The target is a recombinase from Bacillota, or possibly a single domain of it.

Target sequence: MYFKEPFDKEKIEKQHEELLNIFKEDLSNLSDKTIKKHVQNVDFFINEYLLNRNNANYEEVNNEVDLFFRDFFIRKCMWSSPNSIKETAASFKKFYKSMMNHDKFKKDDYKCLCDTIKDEMKSWQESCDYYDSGKPNWDPFKF

Starting binder, a 65-residue minibinder: SEFEIFEEAYFEFKEYVKQSDNEELKDLLERFRYAYLYLKNNPEVSDEKIRRYLQYLIRRFKEIL

This is the structural model for those sequences.
Amino acid sequence: MYFKEPFDKEKIEKQHEELLNIFKEDLSNLSDKTIKKHVQNVDFFINEYLLNRNNANYEEVNNEVDLFFRDFFIRKCMWSSPNSIKETAASFKKFYKSMMNHDKFKKDDYKCLCDTIKDEMKSWQESCDYYDSGKPNWDPFKF
Amino acid sequence: SEFEIFEEAYFEFKEYVKQSDNEELKDLLERFRYAYLYLKNNPEVSDEKIRRYLQYLIRRFKEIL
Repeated sequence: MYFKEPFDKEKIEKQHEELLNIFKEDLSNLSDKTIKKHVQNVDFFINEYLLNRNNANYEEVNNEVDLFFRDFFIRKCMWSSPNSIKETAASFKKFYKSMMNHDKFKKDDYKCLCDTIKDEMKSWQESCDYYDSGKPNWDPFKF
Repeated sequence: SEFEIFEEAYFEFKEYVKQSDNEELKDLLERFRYAYLYLKNNPEVSDEKIRRYLQYLIRRFKEIL
């Protein structure tokens, strides 16, 4: 039986860098500011969340996206809001469509991602509002 | 530059937290890092509340170091 190669974070990081360059080129009809925002939203997800935190590459999005928006983004990202959840999810849809168009992401997986975003968006935004209402301040040094 | 100040504070506090068994400080360090990276990568979005909070955290880091 063949065993999987050892996890190589540096190799995946270089792969992700190439994918972000492809994505950036696919967005060439948008303003530079808009392109930068989409790329940064995806870069954060695939590198900081998937790769660095969860030892996963970009292909694992359907296994991770719900917990990302429902929990991690709300708790760890000070800029999170119901609006930023919507904007960030839109960036993910654009990225994975770009990957699908370049044969780097399966069509069924892209459909699954879009369905997840559609079905869970309200719940993600409500979780964000609930968390913000129960946490009026960020000071862990409160005494 | 302000980013350089945040980055220096991050590495100093990281060394302190590395020797600590305090999970709340480890969580704070992660949130601090994500926040200053967000500000660096989105310079046109001025979130003054986040910026002031990071400056506050630096003062608190220095008090416990």

The target's site combines a helical surface, including F44, E48, R53, F72 and K76, with loops carrying M78, W79 and an aromatic-rich stretch from W138 to F143. All structures here are computed, so every effect on binding is a prediction rather than a measurement.

Each design mutates the best binder so far, called the reference, and is compared with it. Mutated residues always belong to the binder.

## Design 1: L57→M

L57, in the binder's third helix, rests against target F141. What does a more flexible methionine do here?

Result: Predicted binding is much weaker, and no reliable pose emerges. Leucine's branched shape may matter as well as its hydrophobicity.

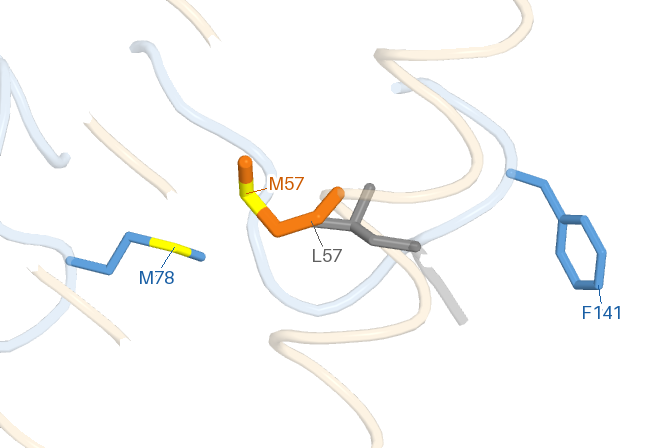
L57→M beside target M78 and F141, with the old side chain gray, the new one orange and target residues blue. In every panel, a dashed line is a polar contact in that particular model; the text follows the consensus of the predictions, so the two can differ.

## Design 2: F61→Y

F61, one turn further along, also touches target F141. What follows from adding a hydroxyl to its ring?

Result: The model predicts weaker binding. The binder shifts, Y61 holds no lasting contact, and binder L25 and L28 leave the target's F141 loop. New contacts with target E48 and M78 apparently fail to compensate. The polar hydroxyl may fit poorly in the original nonpolar cluster.

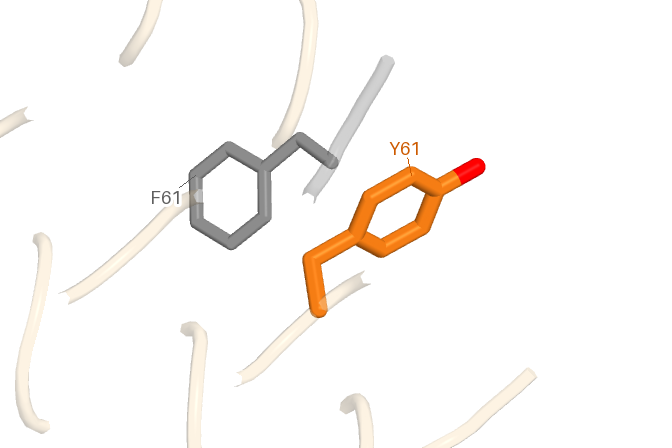
F61→Y, with the old binder overlaid on the new pose and no target residue close enough to show.

## Design 3: R33→N

R33, in the second helix, forms a salt bridge with target E48. How does a neutral asparagine compare?

Result: Binding is predicted to be weaker, with the binder's placement uncertain. Asparagine gives up the charge pair and is probably too short to offer E48 a substitute.

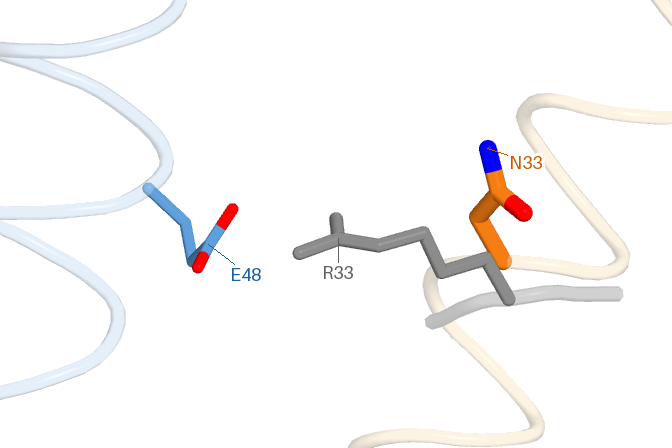
R33→N beside target E48.

## Design 4: R52→E

R52, in the third helix, has no consistent contact with the target. What does reversing its charge do?

Result: Predicted binding is stronger, and this design becomes the reference. E52 has no steady partner either, but the binder repositions. Its R31 hydrogen-bonds to the backbone of target R75, its Y56 and L57 meet target M78, and its L25 and L28 leave the F141 loop. The benefit seems indirect, perhaps from reduced repulsion along an arginine-rich helix.

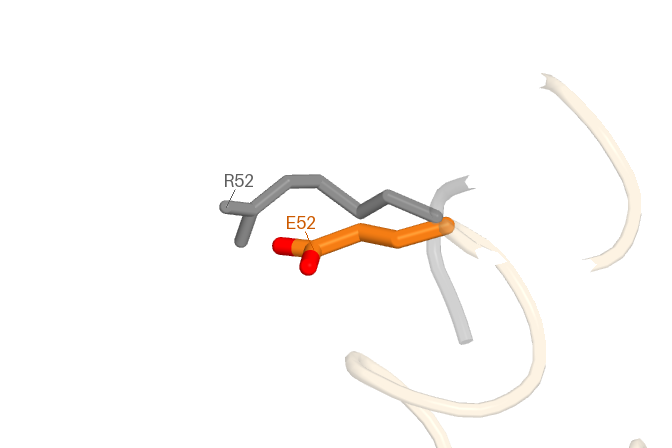
R52→E, with the old binder overlaid on the new pose and no target residue within drawing range.

## Design 5: E30→I

E30, in the second helix, makes salt bridges with target R53 and K76. What happens with a nonpolar isoleucine?

Result: Much weaker binding is predicted, and no dependable pose is found. The target's positive charges likely need the acidic partner that this mutation removes.

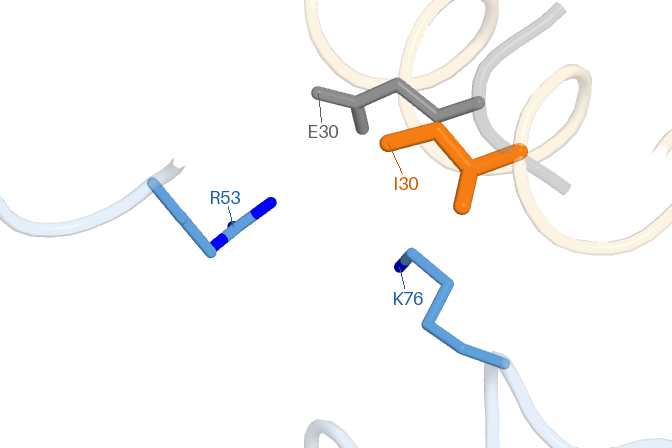
E30→I beside target R53 and K76.

## Design 6: R33→E

R33 still pairs with target E48 in the reference. How does glutamate fare in its place?

Result: Modelled binding is far weaker. The pose changes, and E33 finds no regular partner. An attraction to E48 has probably become a repulsion.

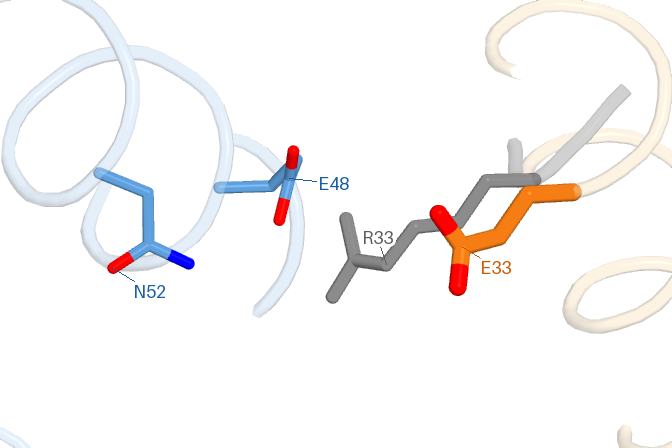
R33→E beside target E48 and N52.

## Design 7: R60→Q

R60 touches target F141 and F143 in the starting binder but has no persistent contact in the reference. What is the effect of glutamine?

Result: Predicted binding is essentially unchanged, so the reference stays. Q60 only grazes target D139, suggesting that this third-helix position contributes little in the current pose.

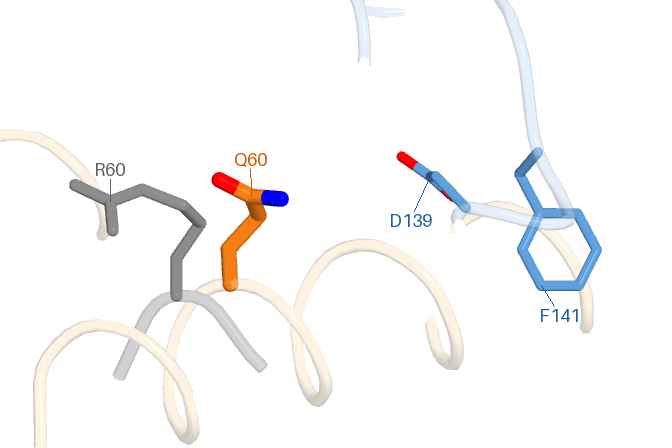
R60→Q beside target D139 and F141.

## Design 8: R33→Y

R33's link to target E48 is a salt bridge. What if an uncharged, aromatic tyrosine takes the position?

Result: Computed binding is stronger, and the mutation joins R52→E in the reference. Y33 both lies against E48 and hydrogen-bonds to it. Set beside asparagine and glutamate, this suggests that reach and a hydrogen-bond donor matter more here than positive charge.

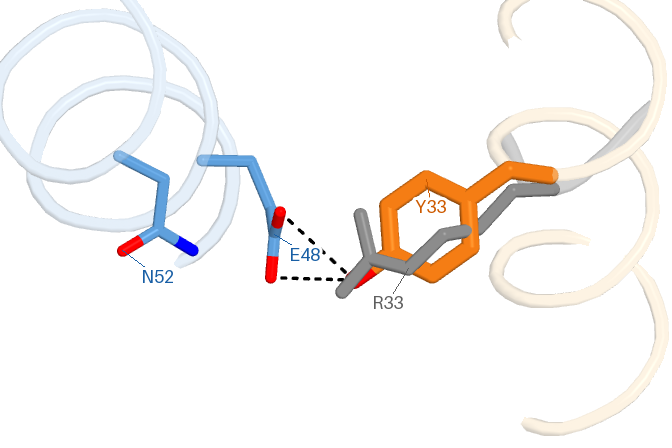
R33→Y beside target E48 and N52.

## Design 9: Y34→K

Y34, in the second helix, nestles among target F44, F72, K76 and W79. What does lysine do in this pocket?

Result: Predicted binding becomes much weaker, and the binder cannot be placed with confidence. Losing the ring likely removes aromatic packing, while the new positive charge would sit near target K76.

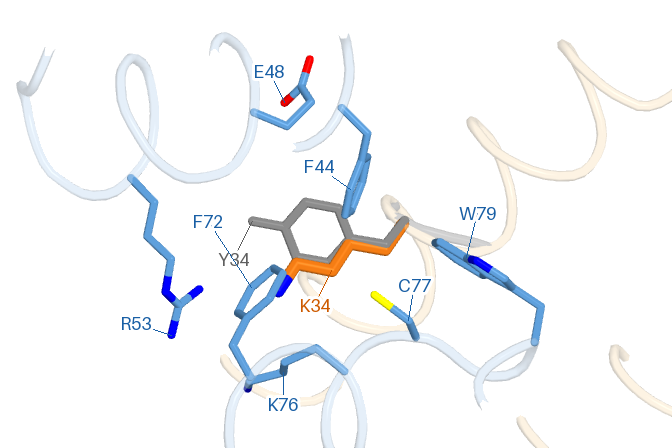
Y34→K overlaid on the earlier pose, among target residues including F44, F72, K76 and W79.

## Design 10: R31→I

R31, in the second helix, touches target K76 and hydrogen-bonds to the backbone of target R75. How does isoleucine compare?

Result: The model predicts much stronger binding, and the mutation is carried forward with R33→Y + R52→E. I31 fits against target K76 and M78. Binder D27 gains a backbone hydrogen bond with K76, binder E30 presses against that lysine, and binder N42 hydrogen-bonds to target Q40. Isoleucine plausibly suits the methionine and the lysine's hydrocarbon stem, while removing a positive charge from an already positive patch.

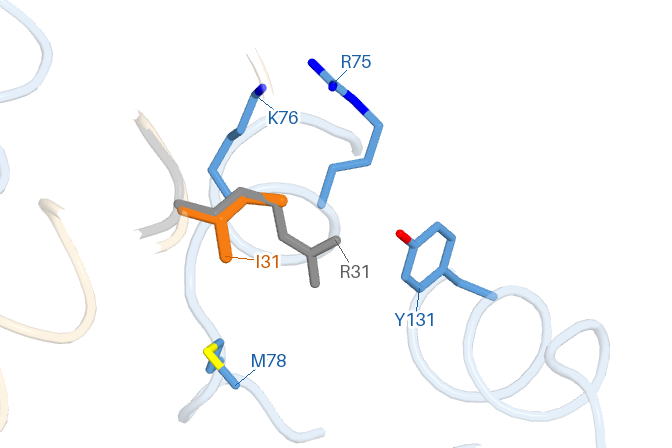
R31→I beside target R75, K76, M78 and Y131.

## Design 11: Y38→L

Y38, late in the second helix, leans on target W79. What changes with leucine?

Result: Expected binding is about the same, and the reference keeps tyrosine. L38 touches target W79 and P140 in a shifted pose. Binder E44 gains a salt bridge to target K36, and binder V45 and K49 reach target W138, but binder D27 loses its bond to K76. The gains and losses may cancel.

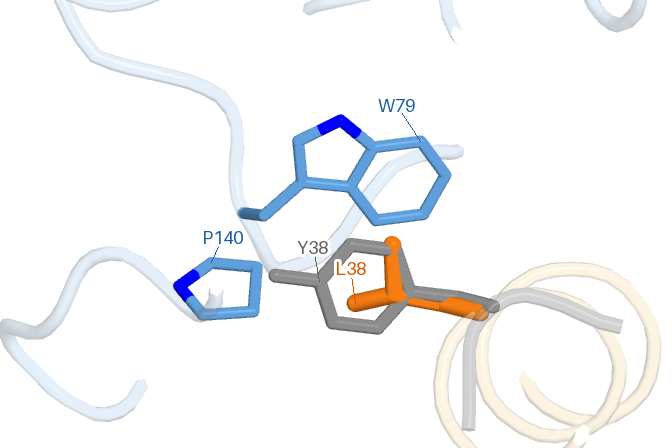
Y38→L beside target W79 and P140.

## Design 12: E63→D

E63, near the binder's end, lies against target W138. What does shortening this acid do?

Result: There is no appreciable change in predicted binding, and the mutation is not kept. D63 just brushes W138, so close contact here appears dispensable.

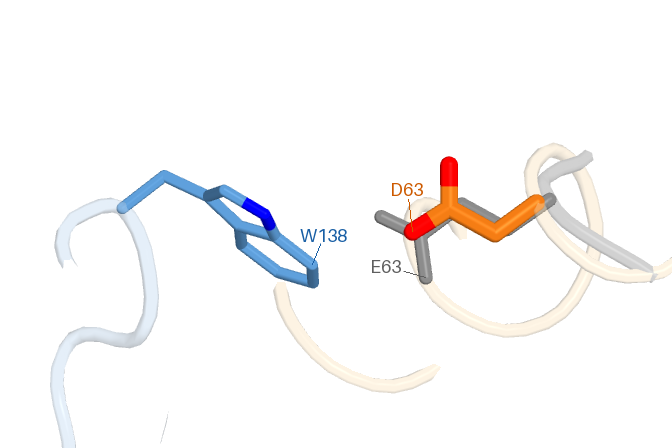
E63→D beside target W138.

## Design 13: L57→S

L57 now sits against target M78. How does a small, polar serine fare?

Result: Binding is computed to be weaker. S57 scarcely reaches M78, and the lost hydrophobic packing is the likely cost.

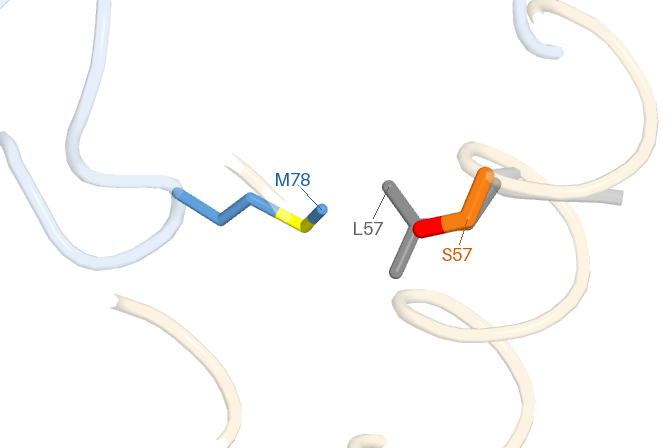
L57→S beside target M78.

## Design 14: R59→V

R59, in the third helix, rests on target W138. What happens with a compact valine?

Result: Predicted binding holds about level, leaving the reference as it is. V59 also contacts W138, which suggests that this contact needs neither arginine's length nor its charge.

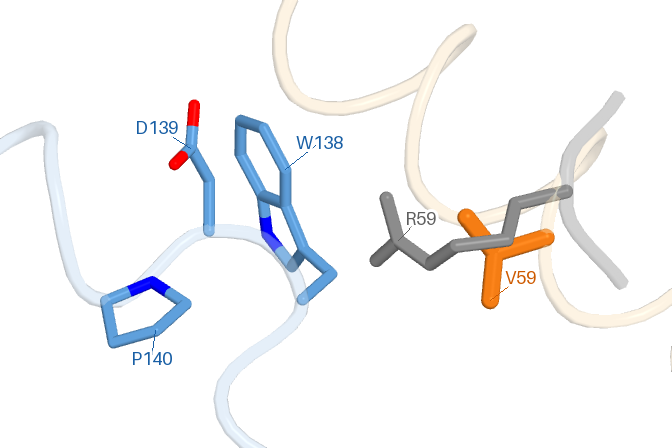
R59→V beside target W138, D139 and P140.

## Design 15: Y34→Q

Y34 still occupies the pocket of target F44, F72, K76 and W79. What does a neutral, polar glutamine do there?

Result: Far weaker binding is predicted, with no trustworthy pose. Since glutamine is uncharged, the missing ring looks like the problem it shares with lysine.

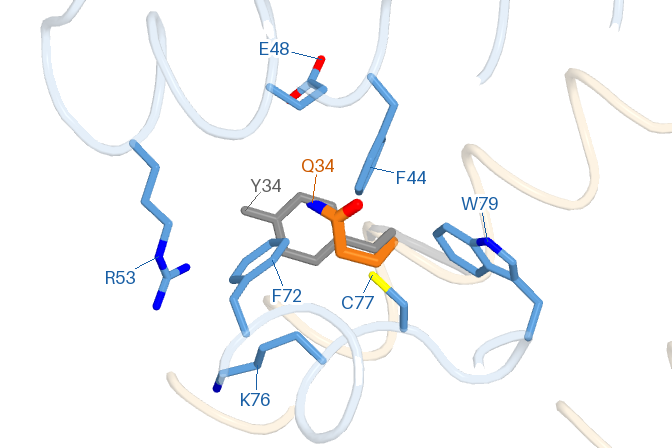
Y34→Q overlaid on the earlier pose, among target residues including F44, F72, K76 and W79.

## Design 16: Y34→V

Y34's target partners, F44, F72, K76 and W79, are mostly nonpolar. How does a hydrophobic valine compare?

Result: Modelled binding is much weaker. V34 touches target F44, K76, C77 and W79 but misses F72. Valine is probably too small to fill the space that the ring occupies.

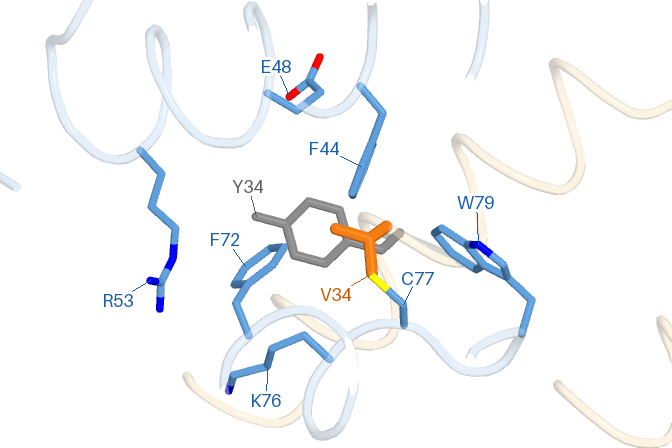
Y34→V among target residues including F44, F72, K76, C77 and W79.

## What the target wants

The best binder is design 10, carrying R31→I + R33→Y + R52→E. Its predicted binding is much stronger than the starting binder's, and its interface is modelled with confidence.

Final sequence: SEFEIFEEAYFEFKEYVKQSDNEELKDLLEIFYYAYLYLKNNPEVSDEKIREYLQYLIRRFKEIL

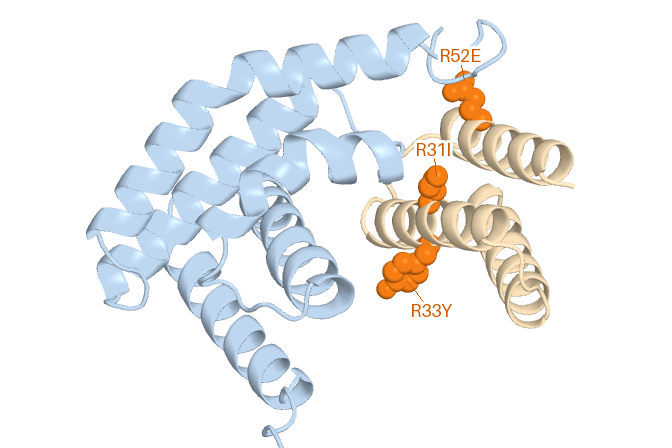
The final complex, with the target pale blue, the binder pale orange and the side chains of R31→I + R33→Y + R52→E as orange spheres.

The predictions favor an interface anchored by the binder's second helix. They call for tyrosine at 34 in the target's aromatic pocket, an acid at 30 facing target R53 and K76, and a branched hydrophobic residue at 31 against target K76 and M78. At 33 they prefer a long hydrogen-bond donor that reaches target E48, with tyrosine ahead of arginine.

On the third helix, they favor leucine at 57 against target M78, and phenylalanine over tyrosine at 61, although that comparison comes only from the starting binder. Glutamate is preferred to arginine at 52. It touches target F143 in the final model, but its benefit appears before that contact does. Binder positions 38, 59, 60 and 63 tolerate the replacements tried.

The predictions argue against removing the ring at 34, making 30 nonpolar, keeping arginine at 31, placing a short amide or an acid at 33, or trading L57 for methionine or serine.